Designing a nanobody against a phage gp6-like head-tail connector protein

The nanobody covers a surface near the C-terminus of its target, the phage gp6-like head-tail connector protein. There a helix runs into a loop rich in nonpolar side chains, with lysines from another helix close by.

Target sequence: MDEQLIEDLTNYLEDDAETARMIPLSAKRAIRSFKKKRNYPSSYSDEKINSDMENCYDCIFDLALFFLVKQGAEFQGSHSESSVNRNWTSETEIYVNHGVFPFIGF

Starting nanobody: EVQLVESGGRLVRTGGSLRLSCAASGSLDDDSYIGWFRQAPGKEREVVALILLSNGTKWHADFVKGRFTISRDNAKNTVYLQMNSLKPEDTAVYYCAAGDDDTLEQYWGQGTQVTVSS

Folding the sequences together gives this model.
């Protein structure tokens, strides 16, 4: 997951070298944040968790992009210019856009 | 604390329509979401539709696309699921649930039974 996500973000952001330096950190953060939000039951195996994350890959990609925009805004001395891309107001909006909901603790 | 109460589940014929309601009592933050879920006998619970309370962003599962519509009435603090073109496969207990951005806490209703006859 991590290597594929880093590669895909790198290809997506090929024109933005300054933001691209943060890609590995933001990819790792997105995966960690997604796992926390998804709240997998303790009975799930690593294989089941990895399979679910693969099914939710587009959500994790958008989370990583969201974190990159938040982290990189200070370098450019301004606010986000991603009005052409996606204008997410929160992580929750990204989850709703992808139909991602935390597992129930039953 | 939030309490959710579903209503509107009943027996309907194939091709029929039904509207489920989820009344929320208590305070939900604007960055909260409400969703409809269902569980058929012998199956895992699955998400049907979600709505973000802050801006009304909606999502519907592919298996209900074009047939079910989630919506909200802010004045009544109620979320709806309009269910059209019902099929026997839609037979399930339907639950509403709410959660927010800041906590892992989720609030669930008791469920309402929808049965679609051939």

Residues are numbered sequentially along each chain, not by an antibody scheme. The starting binder reaches from target Thr92, Glu93 and Val96 on the helix to target Phe101, Pro102 and Ile104 in the loop. However plausible they look, the structures and binding effects here are computed predictions, not measurements.

Every replacement is in the binder. Each mutant is made from, and compared with, the current lead, which at first is the starting nanobody.

1. Q: Binder Tyr33 rests on target Thr92 and Phe101, and binder Leu52 on target Thr92, Glu93 and Val96. How does predicted binding shift, if at all, with tyrosine 33 to isoleucine and leucine 52 to tyrosine? A: It shifts sharply downward. No reliable bound structure emerges, so contacts cannot explain the loss or divide the blame.

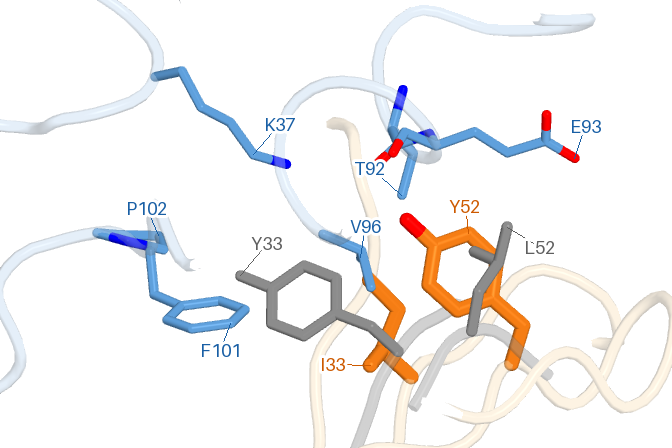
Replacements Ile33 and Tyr52 near target Thr92, Glu93, Val96 and Phe101, with old side chains gray, new ones orange and target residues blue. Each close-up shows one of several predicted models, with close polar atoms joined by dashes; some don't hold up in repeat predictions, and the text doesn't count them.

2. Q: Binder Asp31 grazes target Thr92, Leu50 lies against target Val96 and Gly99, and Ala97 meets target Phe101. Does a mutant with aspartate 31 to threonine, leucine 50 to phenylalanine and alanine 97 to proline outperform the current lead? A: No, it is predicted to underperform. Its placement is uncertain, so crowding by the ring or backbone strain from proline is only conjecture.

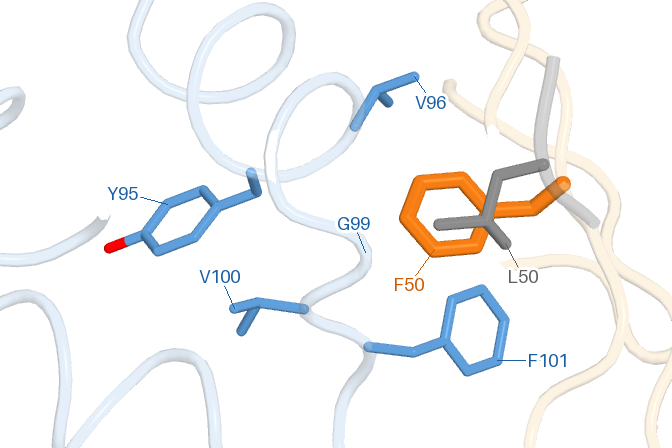
Leucine 50 to phenylalanine, beside target Val96, Gly99 and Phe101.

3. Q: Binder Tyr33 touches target Thr92 and Phe101, while Gln106 in CDR3 touches target Phe101 and Pro102. What is the call on tyrosine 33 to isoleucine with glutamine 106 to isoleucine: keep, cut or indifferent? A: Keep; predicted binding improves greatly, and this becomes the current lead. Ile33 adds target Val96 and Pro102, and Ile106 covers target Phe101, Phe103 and Ile104. Binder Asp101 trades a hydrogen bond to target Thr92 for a salt bridge to target Lys37. Branched hydrocarbons probably suit this greasy surface, though neither replacement is tested alone.

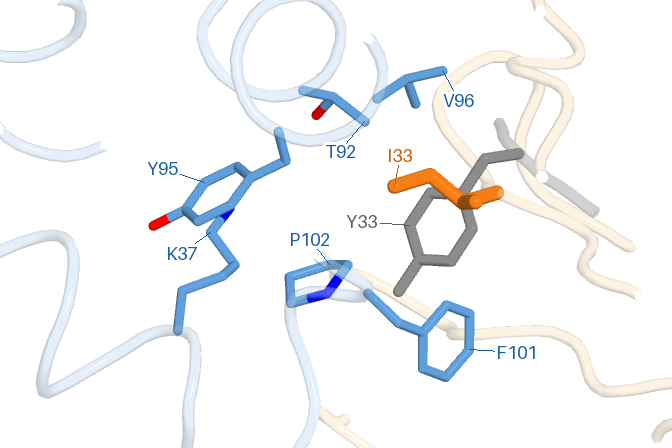
Tyrosine 33 to isoleucine, beside target Thr92, Val96, Phe101 and Pro102.

4. Q: Binder Ile33 in CDR1 spans the target's helix and loop, and Asp100 brushes target Phe103. Do isoleucine 33 to tyrosine and aspartate 100 to asparagine make the binder less effective? A: Yes, less effective in the prediction. Tyr33 keeps target Thr92 and Val96 but loses Phe101 and Pro102, Asn100 makes only faint contact, and the salt bridge disappears. The smaller isoleucine seems to fit better between helix and loop.

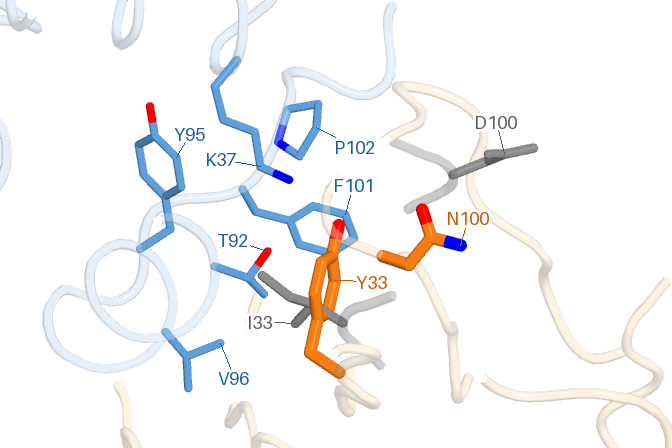
Replacements Tyr33 and Asn100, with target Lys37, Thr92, Val96 and Phe101.

5. Q: Binder Gly99 skims target Phe101 and Phe103, Leu104 meets target Asn39 and Phe103, and Ile106 covers target Phe101, Phe103 and Ile104. How does a mutant with glycine 99 to phenylalanine, leucine 104 to asparagine and isoleucine 106 to tyrosine fare? A: It is predicted to fare about equally, and the current lead stays. Phe99 gains target Thr92, Phe101 and Pro102, but Asn104 only grazes target Lys37 and Tyr106 retains just target Phe103. Gains and losses may cancel.

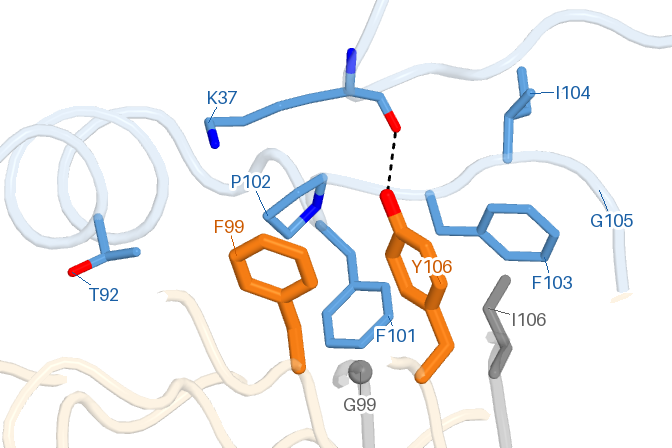
Replacements Phe99 and Tyr106, with target Thr92, Phe101, Pro102 and Phe103.

6. Q: Binder Leu52 in CDR2 lies on target Thr92 and Glu93, and Ile106 on the target's loop. Do leucine 52 to aspartate and isoleucine 106 to leucine give a poorer binder? A: Yes, a far poorer one is predicted, with no dependable pose. Aspartate might be repelled by target Glu93, but there are no contacts to confirm this.

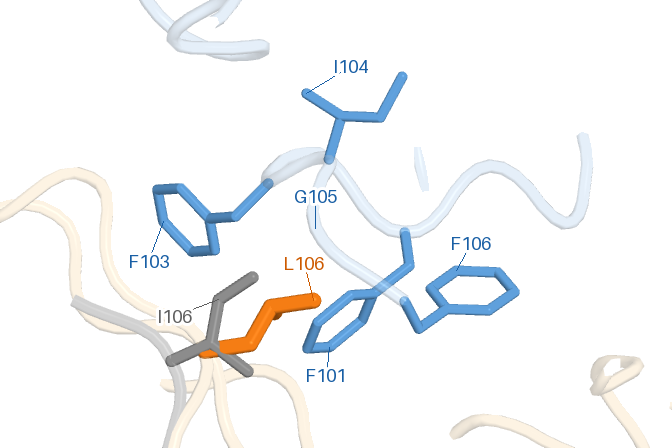
Isoleucine 106 to leucine, laid onto the earlier design's pose beside target Phe101, Phe103 and Ile104.

7. Q: Binder Ile33 contacts target Thr92, Val96, Phe101 and Pro102, and Ile106 contacts target Phe101, Phe103 and Ile104. How does modelled binding shift with isoleucine 33 to leucine and isoleucine 106 to phenylalanine? A: It shifts steeply downward. Leu33 holds only target Phe101, and Phe106 exchanges target Phe103 for Pro102. Both remain nonpolar, which suggests that shape matters as well as greasiness.

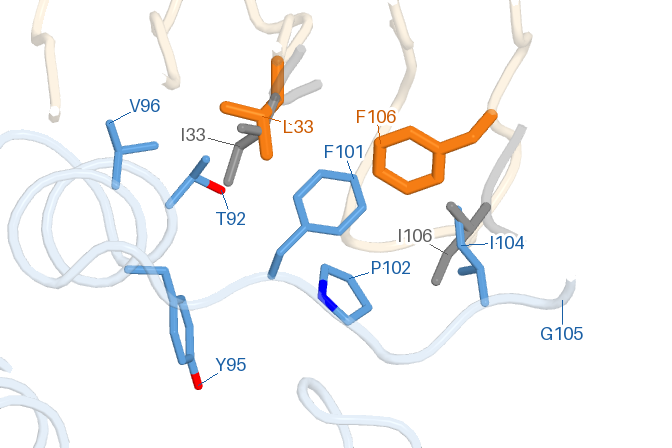
Replacements Leu33 and Phe106, with target Val96, Phe101, Pro102 and Ile104.

8. Q: Binder Asp31 hydrogen-bonds to target Thr92, and Ile106 sits against the target's loop. Does a mutant with aspartate 31 to asparagine and isoleucine 106 to aspartate outperform the current lead? A: No, it is expected to underperform. Asn31 scarcely reaches target Ser90 and Thr92, and Asp106 keeps only target Phe103. A charge is probably costly to shield from water among these nonpolar residues.

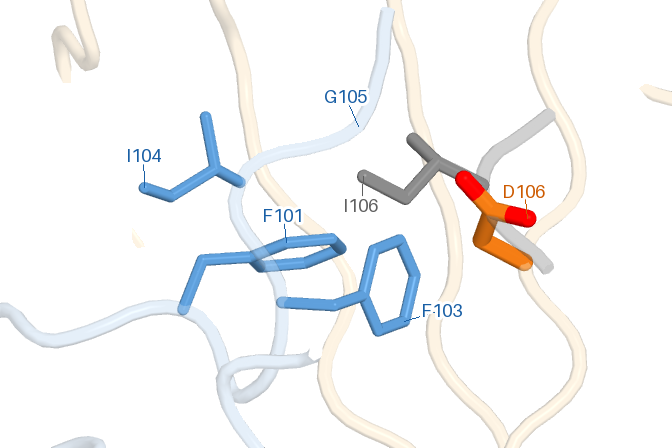
Isoleucine 106 to aspartate, beside target Phe101, Phe103 and Ile104.

9. Q: Binder Leu28 has no lasting target contact, Gly99 skims target Phe101 and Phe103, and Asp100 brushes target Phe103. Keep, cut or indifferent: leucine 28 to phenylalanine, glycine 99 to tryptophan and aspartate 100 to asparagine? A: Keep; computed binding improves, and all three pass into the current lead. Trp99 presses against target Lys37, Phe101, Pro102 and Phe103, while binder Phe28 and Asn100 make no steady contact. The broad indole plausibly fills space that glycine leaves empty, although its effect is not isolated.

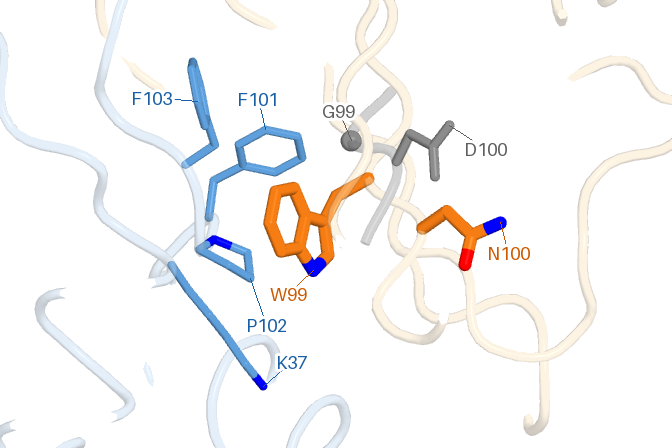
Replacements Trp99 and Asn100, with target Lys37, Phe101, Pro102 and Phe103.

10. Q: Binder Trp59 in CDR2 covers target Val96 and Gly99, and Ile106 now touches target Phe101 and Phe103. Do tryptophan 59 to leucine and isoleucine 106 to glutamate render the binder less effective? A: Yes, it is predicted to be much less effective. No trustworthy pose remains to explain why; a smaller nonpolar surface and a charge beside the target's rings could each contribute.

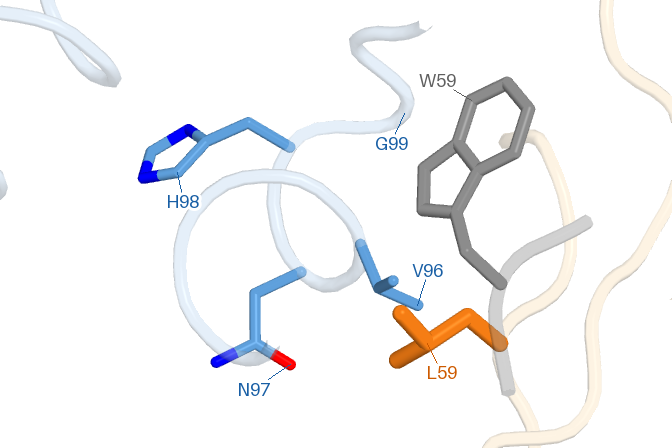
Tryptophan 59 to leucine, beside target Val96, His98 and Gly99.

11. Q: Binder Asp31 hydrogen-bonds to target Thr92, and Leu52 meets target Thr92 and Glu93. Binder Asp101 pairs with target Lys37 and touches Thr92, close to the target's like-charged Glu91. How does a mutant with aspartate 31 to lysine, leucine 52 to valine and aspartate 101 to isoleucine fare? A: It fares worse in the prediction. Val52 adds target Val96, and Ile101 lies against target Lys37, Glu91, Thr92 and Tyr95. However, Lys31 only grazes target Thr92, the salt bridge goes, and binder Ile33 loses target Phe101 and Pro102. The new packing apparently cannot repay those losses.

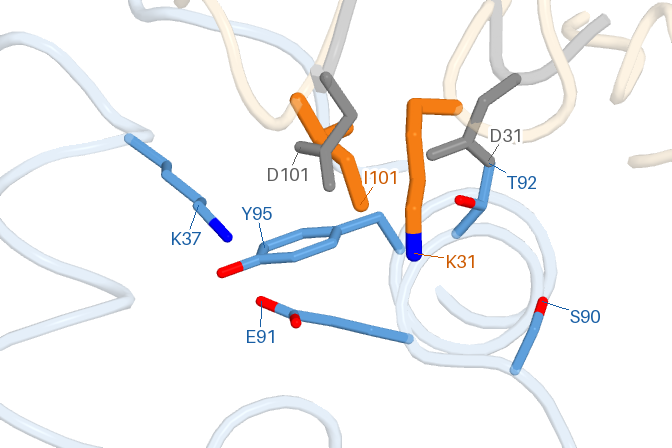
Replacements Lys31 and Ile101, with target Lys37, Glu91, Thr92 and Tyr95.

12. Q: Binder Asp101 bridges to target Lys37, and Ile106 rests on target Phe101 and Phe103. Do aspartate 101 to serine and isoleucine 106 to phenylalanine give a poorer binder? A: Yes, predicted binding is much poorer. Ser101 hydrogen-bonds to target Thr92 but cannot form the salt bridge, Phe106 touches only target Pro102, and binder Trp99 loses target Phe103. As in mutant 7, the ring may fit poorly in isoleucine's place.

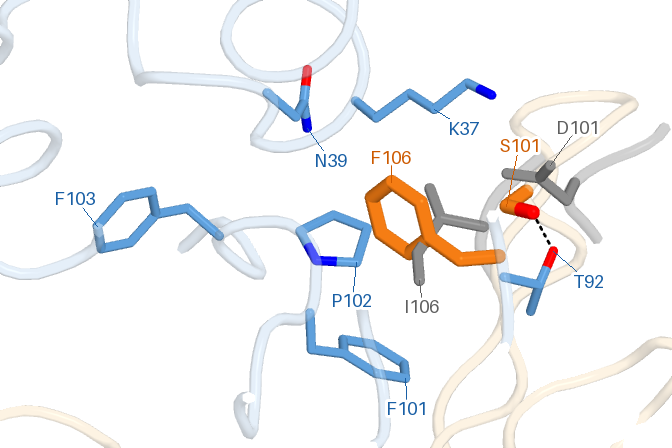
Replacements Ser101 and Phe106, with target Lys37, Thr92, Pro102 and Phe103.

13. Q: Binder Trp59 lies over target Val96 and Gly99, and Ala97 abuts target Phe101. How does computed binding shift with tryptophan 59 to leucine and alanine 97 to phenylalanine? A: It shifts far downward, and the binder cannot be placed with confidence. Both Leu59 mutants fare badly, hinting that tryptophan matters, though a bulky Phe97 could also crowd the target's loop.

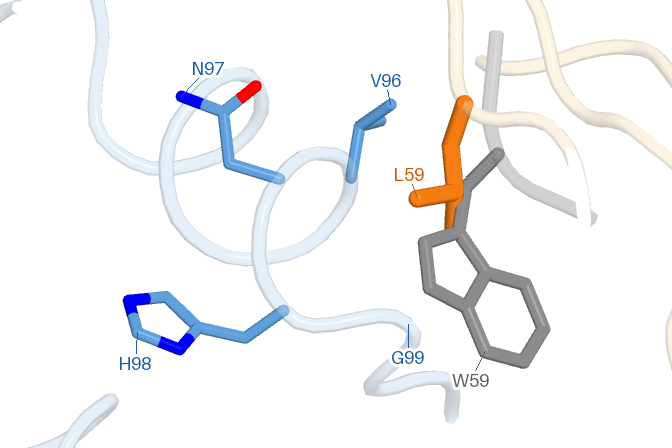
Tryptophan 59 to leucine, near target Val96, Asn97, His98 and Gly99.

14. Q: Binder Asp31 hydrogen-bonds to target Thr92, and Leu52 touches target Thr92 and Glu93. Does a mutant with aspartate 31 to asparagine and leucine 52 to isoleucine outperform the current lead? A: No, they are predicted to perform alike, so neither replacement is kept. Asn31 gives up the hydrogen bond, and Ile52 adds target Val96. That bond seems dispensable, which points toward Asp106 as the trouble in mutant 8.

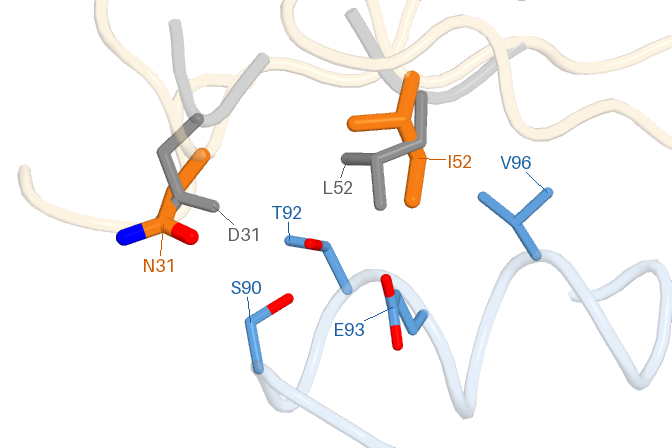
Replacements Asn31 and Ile52, with target Ser90, Thr92, Glu93 and Val96.

15. Q: Binder Ile34 has no steady target contact, Leu104 now leans on target Lys36 and Lys37, and Ile106 on target Phe101 and Phe103. Keep, cut or indifferent: isoleucine 34 to valine, leucine 104 to asparagine and isoleucine 106 to valine? A: Cut; predicted binding worsens. Asn104 hydrogen-bonds to the backbone of target Lys36, Val106 swaps target Phe103 for Pro102, and hydrogen bonds to target Thr92 and Glu93 vanish. Valine's shorter reach may be part of the cost.

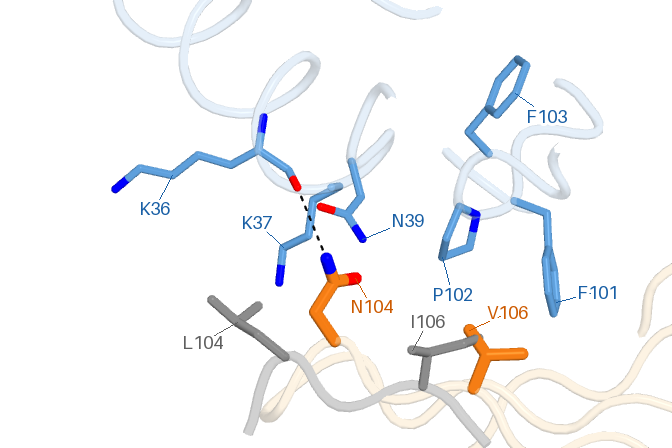
Replacements Asn104 and Val106, with target Lys36, Lys37, Phe101 and Phe103.

16. Q: Binder Trp99 spans target Lys37, Phe101, Pro102 and Phe103, and binder Ile106 shares both phenylalanines. Do tryptophan 99 to isoleucine and isoleucine 106 to valine make the binder less effective? A: Yes, far less effective as modelled. Ile99 keeps only target Phe101 and Pro102, and Val106 touches only target Ile104. Neither reaches target Phe103, so the smaller pair probably leaves the loop poorly covered.

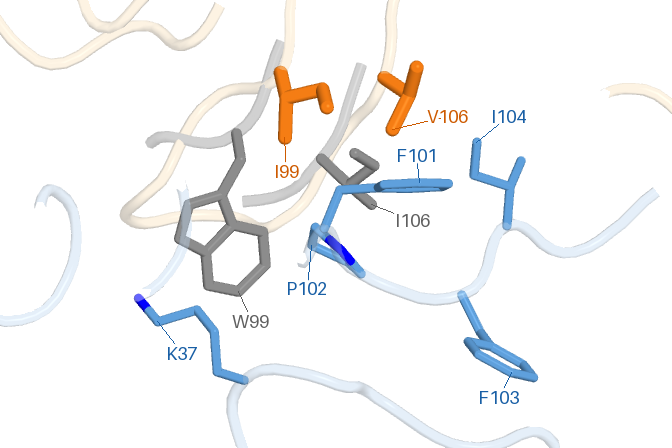
Replacements Ile99 and Val106, with target Lys37, Phe101, Phe103 and Ile104.

The best design is mutant 9, carrying Ile33 and Ile106 from mutant 3 along with Phe28, Trp99 and Asn100. It is predicted to bind far better than the starting nanobody, and its interface is modelled with confidence.

Final sequence: EVQLVESGGRLVRTGGSLRLSCAASGSFDDDSIIGWFRQAPGKEREVVALILLSNGTKWHADFVKGRFTISRDNAKNTVYLQMNSLKPEDTAVYYCAAWNDDTLEIYWGQGTQVTVSS

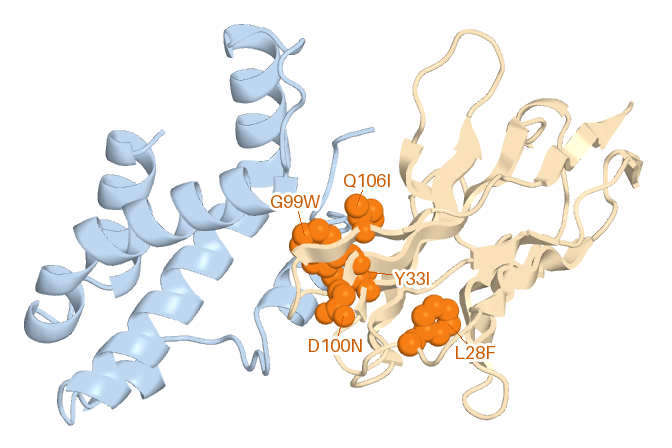
The whole final complex, with the target pale blue, the binder pale orange and side chains that differ from the start as orange spheres.

The predictions favor a binder that covers target Phe101, Pro102 and Phe103 with well-fitted nonpolar side chains: isoleucine at binder position 33 to span helix and loop, a large aromatic at 99, and isoleucine at 106. They favor keeping binder Leu50 and Trp59 over target Val96 and Gly99, leucine or isoleucine at binder position 52, a small residue at 97, and binder Asp101 opposite target Lys37.

They disfavor acidic residues at binder positions 52 and 106, smaller side chains at 59 and 99, and even seemingly mild exchanges such as leucine at 33 or valine or phenylalanine at 106. Because every mutant combines replacements, these preferences for single positions remain inferences.